A tyrosine on a β-strand near the target's N-terminus sits amid this binding site, with its ring and hydroxyl both available to a partner. Around it lie mostly hydrophobic strand residues, a loop carrying a proline and another tyrosine, and a strand edge open to backbone pairing. The target is the transcription regulator AsnC/Lrp ligand binding domain-containing protein.

Target sequence: MSTTAYILIETAAGKAGDVSNALMALDEVVTVDAVIGPYDIIAVTNTEGQNTVGDLVISKVHVIPGIVRTVTCLAVTPS

Starting design, an 86-residue minibinder: SEELVINIPLDEIKDKKVKKLAKKLFKATDKFNKGKLSREDFIKEAEKLLKEALKIGGKDADELIGDLNVIIVAAKRGHGVLLINN

Predicted structure:
Amino acid sequence: MSTTAYILIETAAGKAGDVSNALMALDEVVTVDAVIGPYDIIAVTNTEGQNTVGDLVISKVHVIPGIVRTVTCLAVTPS
Amino acid sequence: SEELVINIPLDEIKDKKVKKLAKKLFKATDKFNKGKLSREDFIKEAEKLLKEALKIGGKDADELIGDLNVIIVAAKRGHGVLLINN
């Protein structure tokens, strides 16, 4: 069972390329898209089983140099 | 099938121009969910609203811009979109 999350990412000035490359290296990251506005990047992610979106964000995403802040939006399966 | 869930509390939007755009987004999303607006046309409407929000600027617009960017990405991936006004 997988969970899709959309992570909005603000990067430090000049860091969007480095952050995008680091994000694309993560197994859980499906796509990385540049966006216009107060955020620079959207990462689409998939996590499976006991590997949660929270663990991905805390352990793998927030540790990437150049990230200022993130917002995570979930896609859910209706009950 | 997965649904992106986004909360946009209309009463908390202070900028009247931004609130108008948010209301248009709710209407377009409702039509899309009822099958009255195609996925392609919904994406086009969301992109139009994004351009308008970018011209307004400010804190309220920045929040809506973030929501619109995620909605557009999710819709292009074939996901449903559920907007909540809480």

All structures here are computed, and the effect of each sequence change is inferred from them rather than measured.

In the starting design, the binder's first strand pairs with target Leu74 and Val76, while its third helix lies across the sheet around target Tyr6 and reaches the loop from Val35 to Tyr39. Each mutant is made from, and compared with, the parent, meaning the best design up to that point. Replacements are always in the binder.

Leu4Phe puts an aromatic ring on the first strand, where the leucine rests against target Tyr6. Put simply, the replacement is predicted to make the binder stick less tightly. The mutant cannot be placed reliably on the target, so its contacts are unknown, but a rigid ring may fit beside the tyrosine less well than leucine does.

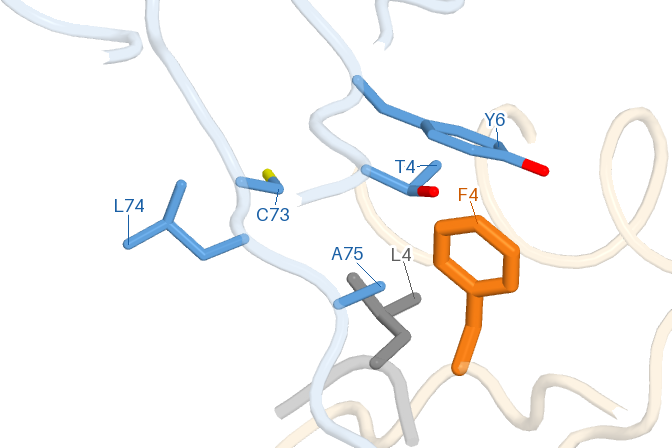
Leu4Phe, with the old side chain in gray, the new one in orange, and target residues including Thr4, Tyr6 and Leu74 in blue. Here and below, any dashes link polar atoms that lie close in one sampled model; the text follows the consensus of the predictions, so the two can differ.

Asn69Met/Ala74Ile changes the third helix. Asn69 touches target Val35 and hydrogen-bonds to the backbone of target Ile36, while Ala74 sits against target Tyr6. With both replacements in place, the modelled binder appears to fall far short of the parent. No dependable complex emerges. Methionine gives up the amide and isoleucine adds bulk, and either could be responsible.

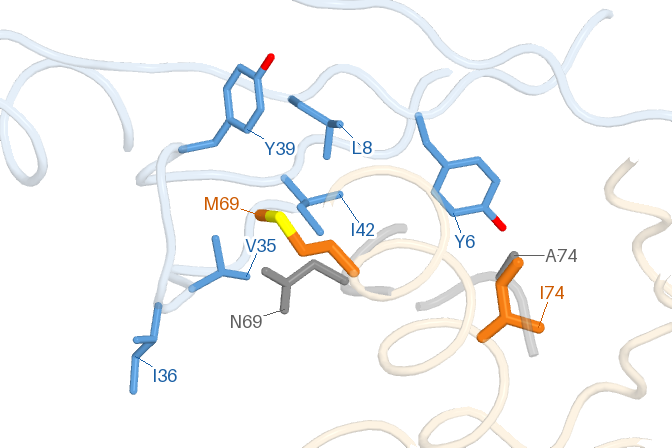
Asn69Met/Ala74Ile, with target residues including Tyr6, Val35 and Ile36.

Ala74Ile alone enlarges the methyl group facing target Tyr6 into a branched side chain. Upon this replacement, the complex is expected to form far less readily. Again the binder has no clear placement. This change is therefore damaging even with Asn69 intact, probably because the helix lies too close to the tyrosine to admit anything so large.

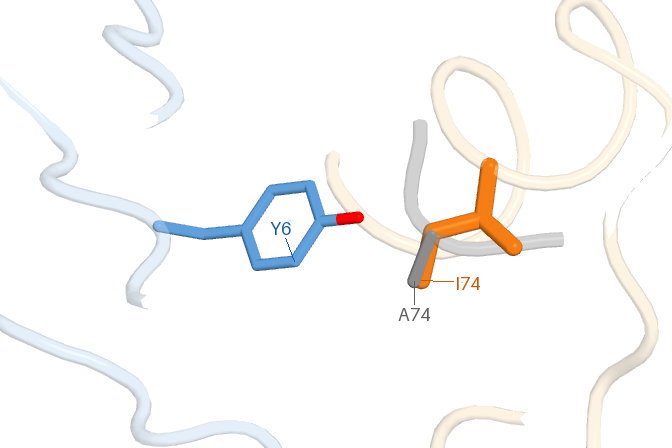
Ala74Ile beside target Tyr6.

Gly66Ala adds a methyl group to the third helix, where the glycine only grazes target Leu8 and Tyr39. For this mutant, the computed binding verdict is strongly favorable. Ala66 now rests against target Tyr39. The methyl likely fills a small gap, and alanine's greater preference for helices may also steady this segment. The Gly66Ala mutant becomes the parent.

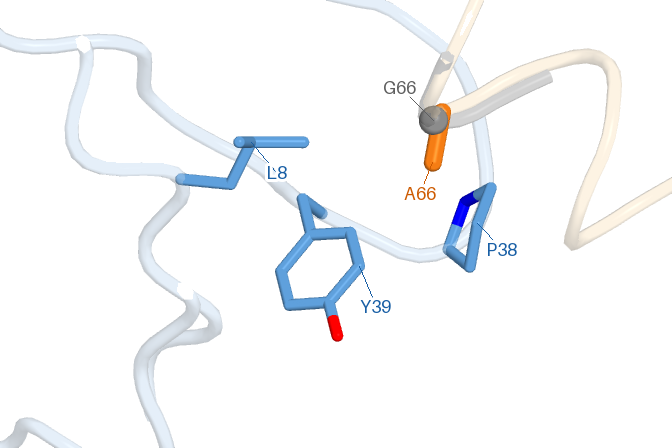
Gly66Ala with target Leu8, Pro38 and Tyr39.

Glu3Tyr/Ala74Trp places aromatic residues on both strand and helix. Glu3 pairs with the backbone of target Val76 and touches target Pro78, and Ala74 faces target Tyr6. Swapped into the parent, the pair severely impairs predicted binding. There is no trustworthy arrangement to inspect. Crowding by tryptophan would agree with the Ala74Ile result, although this mutant does not separate the two replacements.

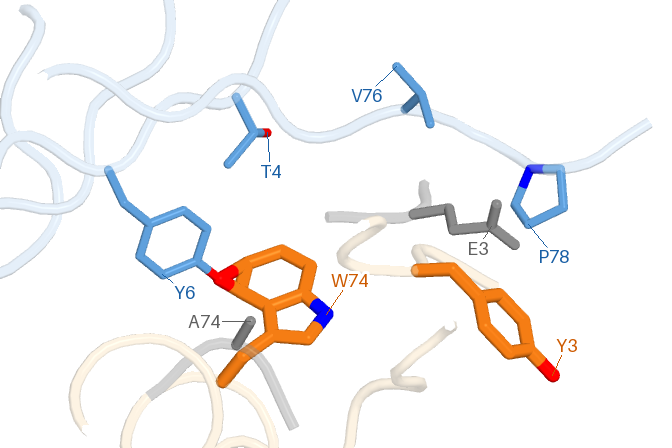
Glu3Tyr/Ala74Trp with target Thr4, Tyr6, Val76 and Pro78.

Asn69Glu exchanges the amide that meets target Val35 and the Ile36 backbone for a longer, charged side chain. The mutant's predicted affinity drops sharply. Glu69 keeps those contacts, but the backbone hydrogen bond between binder Val5 and target Leu74 disappears. Accommodating the extra length or charge at the loop may shift the binder enough to loosen its strand pairing.

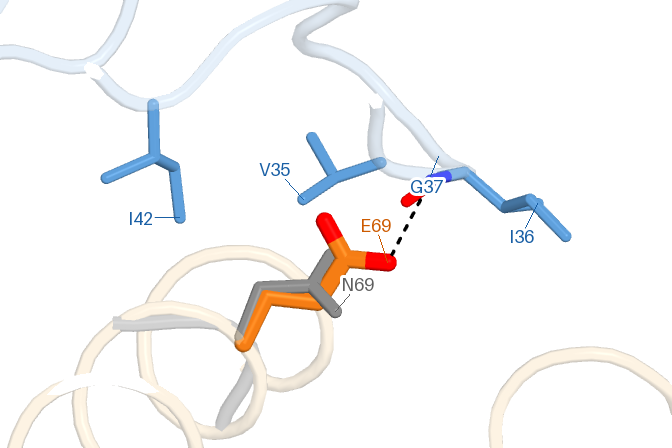
Asn69Glu with target Val35, Ile36, Gly37 and Ile42.

Glu3Gln/Asn69Gln removes the charge next to target Val76 and Pro78 and lengthens the amide next to target Val35 and Ile36. In short, the binder is expected to hold the target less tightly. Gln3 makes the same contacts as the glutamate. Gln69 keeps the asparagine's partners, touches target Gly37 and adds a hydrogen bond to target Tyr39. However, binder Leu54 leaves target Ile36, and binder Val70 leaves target Cys73. The longer amide may gain its local contacts at the expense of the wider fit, though neither replacement is tested alone.

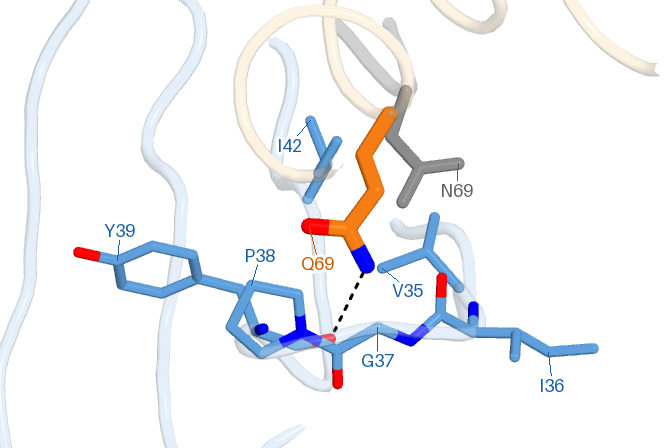
Asn69Gln with the target loop from Val35 to Tyr39 and target Ile42.

Ile65Val trims a carbon from a third-helix side chain that leans on target Pro38. With valine in place, the binder appears roughly to match the parent in predicted binding. Val65 still reaches the proline, which suggests that the extra carbon contributes little. The parent keeps Ile65.

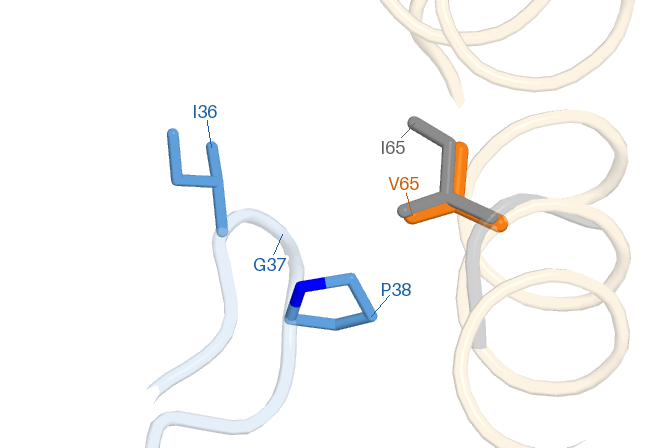
Ile65Val with target Ile36, Gly37 and Pro38.

Glu2Arg/Val73Ile reverses a charge in the binder's N-terminal loop and enlarges a third-helix residue. In the parent, Glu2 hydrogen-bonds to target Thr4 and touches target Ala75 and Val76, while Val73 lies against target Tyr6 and Ile42. Upon these replacements, the modelled complex forms less readily. Arg2 hydrogen-bonds to target Ser2 and Thr4 but gives up Ala75 and Val76. Ile73 adds a contact with target Asp33, and binder Val70 loses target Cys73. The cost could come from redirecting the N-terminus or from pressing hydrocarbon against an acidic residue.

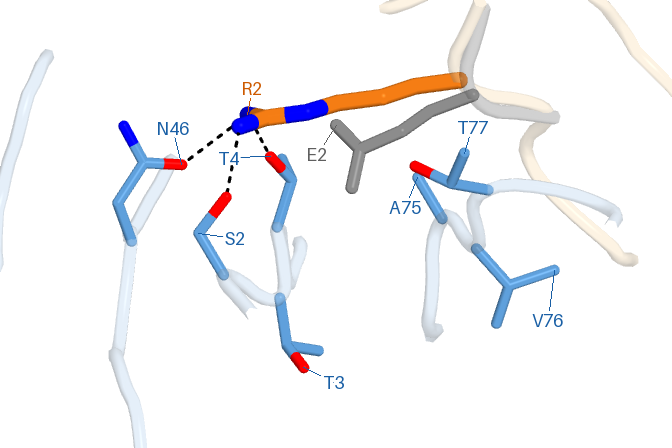
Glu2Arg with target residues including Ser2, Thr4, Ala75 and Val76.

Ile65Met replaces the branched side chain on target Pro38 with a longer, flexible one. Here the predicted verdict on binding is strongly unfavorable. Met65 touches both Gly37 and Pro38 of the target, but binder Val5 loses its backbone bond to target Leu74, and binder Ile6 comes away from target Cys73. Since valine is tolerated, methionine's reach is the likelier problem, perhaps nudging the binder out of position.

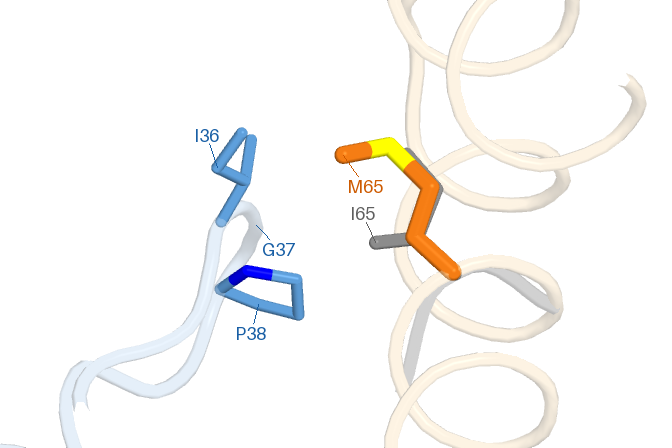
Ile65Met with target Ile36, Gly37 and Pro38.

Asn69Asp keeps the size of the residue beside target Val35 and Ile36 but turns its amide into a carboxylate. Introduced into the parent, it greatly weakens computed binding. The binder's position becomes uncertain. Aspartate lacks asparagine's side-chain hydrogen-bond donor and is costly to bury, so the loop seems to need the neutral amide as well as a suitable length.

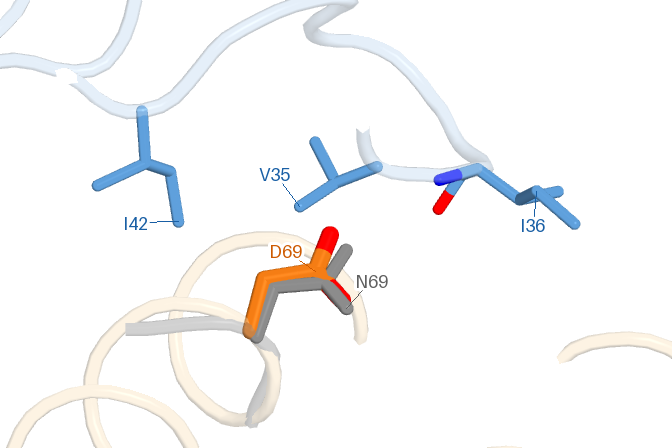
Asn69Asp, laid onto the parent's pose, with target Val35, Ile36 and Ile42.

Glu2Tyr puts a ring where the glutamate bonds to target Thr4 and touches target Ala75 and Val76. This mutant's computed affinity decreases. Tyr2 hydrogen-bonds to target Ser2 and spreads over target Thr4, Ala75, Val76 and Thr77. Meanwhile, binder Val5 no longer pairs with target Leu74, and binder Ile6 and Val70 both lose target Cys73. The broader contact at the tip apparently does not repay the disturbance along the strand.

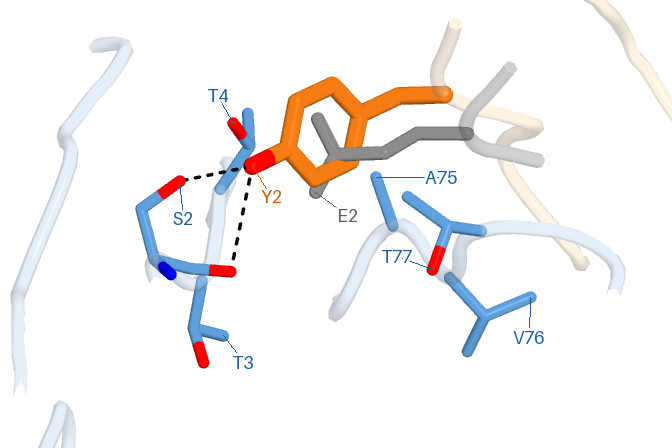
Glu2Tyr with target Ser2 to Thr4 and Ala75 to Thr77.

Glu2Leu/Ala74Val removes the carboxylate that bonds to target Thr4 and adds a branch to the residue facing target Tyr6. Put simply, the pair is predicted to make the binder stick far less tightly. No reliable contacts can be read. Valine may already be too large for position 74, but Leu2 could share the blame.

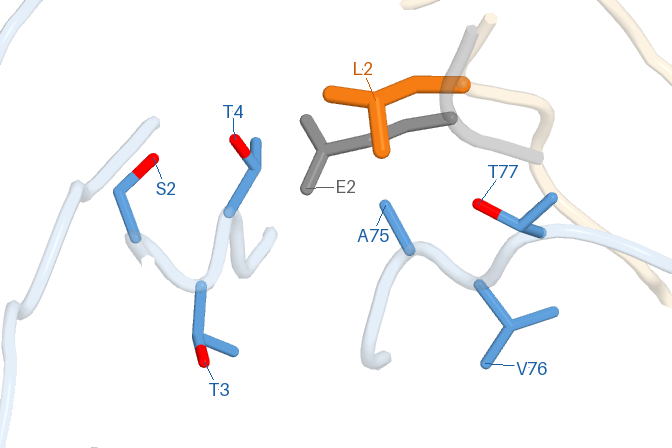
Glu2Leu with target residues including Thr4, Ala75 and Val76.

Glu3Tyr, now alone, changes the strand residue that pairs with target Val76 and touches target Pro78. With it in place, the binder is predicted to outbind the parent. Tyr3 preserves both interactions, and binder Val5 gains contact with target Val76. Aromatic rings often sit well against proline, which may explain the gain. Binder Val70 loses target Cys73 here too, so that contact seems dispensable. The result also points to tryptophan as the problem in Glu3Tyr/Ala74Trp. Glu3Tyr joins Gly66Ala in the parent.

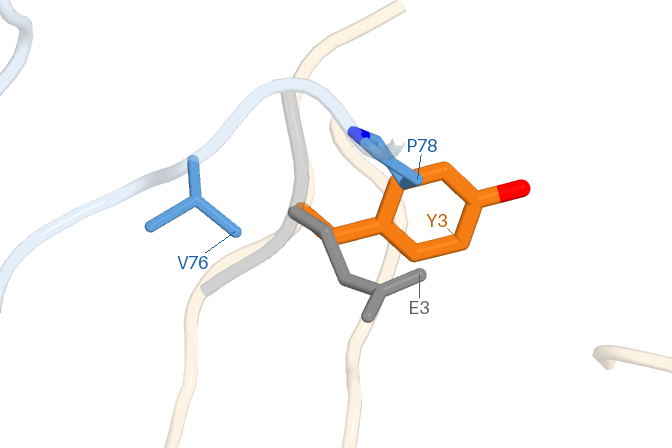
Glu3Tyr with target Val76 and Pro78.

Asn69Trp sets a large indole where the amide meets target Val35 and the Ile36 backbone. Upon this change, the complex is predicted to form much less readily. Trp69 retains those interactions, and binder Glu2 and Val70 pick up target Val76 and Cys73, respectively. Yet binder Val5 loses both its bond to target Leu74 and its contact with Val76, and binder Leu4 leaves target Cys73. As with glutamate, a larger residue at the loop seems to pull the strand out of place.

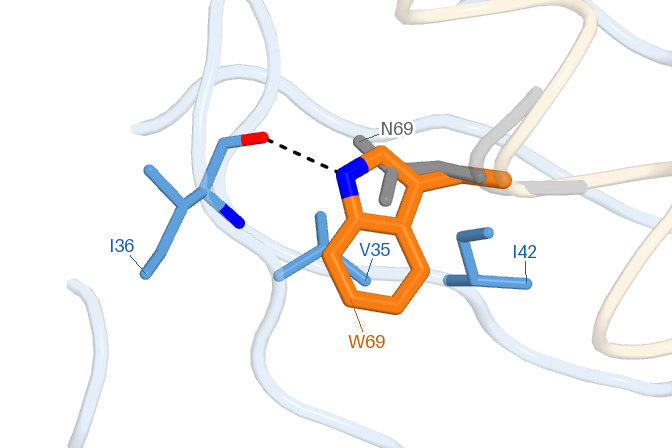
Asn69Trp with target Val35, Ile36 and Ile42.

Ile6Leu/His79Ala alters the first strand and the loop after the third helix. Ile6 touches target Cys73, while His79 lies against target Thr4 and Tyr6 and hydrogen-bonds to that tyrosine. Looking at the pair, the modelled binding verdict is favorable. Leu6 keeps the cysteine contact, and Ala79 only brushes the tyrosine. Binder Arg77 now hydrogen-bonds to target Tyr6, binder Glu2 settles against target Thr4 instead of Ala75, and binder Leu4 loses target Cys73. Removing the histidine may give its neighbors room, though the leucine could also contribute. Both replacements pass into the parent.

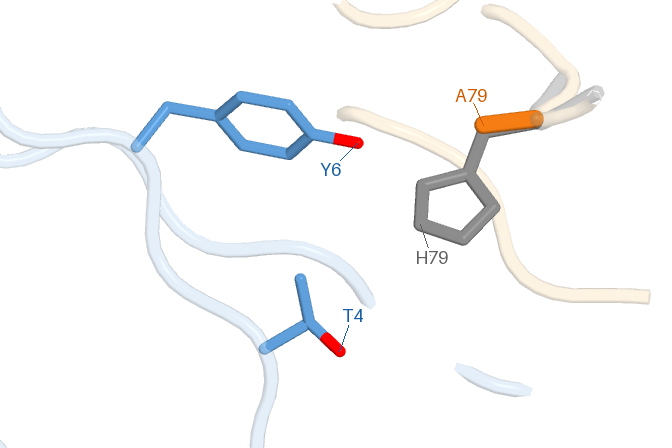
His79Ala with target Thr4 and Tyr6.

Ala74Glu puts a long acidic side chain in place of the methyl against target Tyr6. Swapped into the parent, it is expected to impair binding severely. The mutant finds no well-defined position on the target. Crowding is again the likely cause, perhaps compounded by burying a charge.

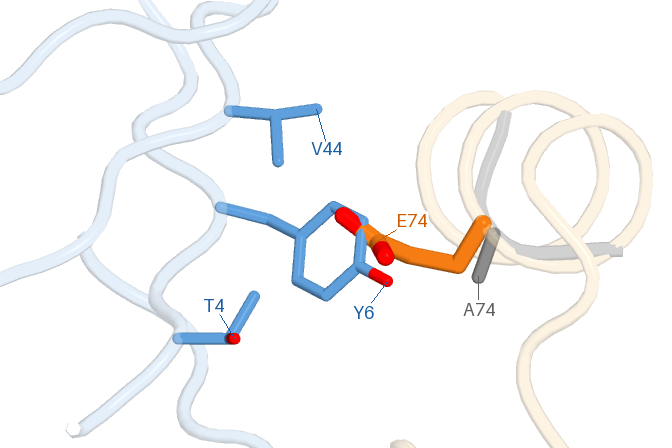
Ala74Glu, laid onto the parent's pose, with target Thr4, Tyr6 and Val44.

The best design of the series is Glu3Tyr/Ile6Leu/Gly66Ala/His79Ala. Its interface is modelled with confidence, and its predicted binding is far better than that of the starting design.

Final sequence: SEYLVLNIPLDEIKDKKVKKLAKKLFKATDKFNKGKLSREDFIKEAEKLLKEALKIGGKDADELIADLNVIIVAAKRGAGVLLINN

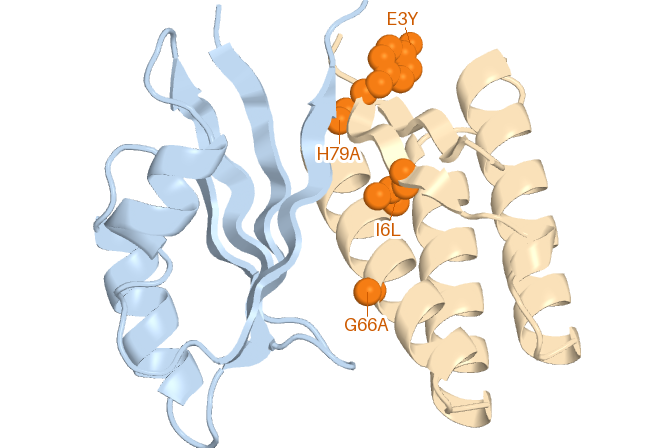
The whole final complex, with the target in pale blue, the binder in pale orange, and the side chains that differ from the start as orange spheres.

The predictions favor a binder that keeps its strand paired with the target while its helix lies close against the sheet. On the strand, binder positions 3 and 5 supply backbone hydrogen bonds to target Val76 and Leu74, and tyrosine is preferred to glutamate at position 3, beside target Pro78. Leucine fares better than phenylalanine at position 4, and no tested change at position 2 improves on glutamate.

Target Tyr6 is surrounded by binder Leu4, Val70, Val73 and Ala74, with hydrogen bonds from binder Glu2 and Arg77. Leucine at position 6 and alanine at 79 are favored as a pair. Along the target loop, binder Leu54 covers Ile36, and the models prefer isoleucine or valine at position 65 against Pro38, alanine at 66 against Tyr39, and the short, neutral amide of asparagine at 69 against the Ile36 backbone.

The predictions argue against anything larger than alanine at position 74, methionine at 65, and acidic or larger residues at 69. Extra contacts around a single side chain are a poor trade when the strand pairing with target Leu74 is lost in return.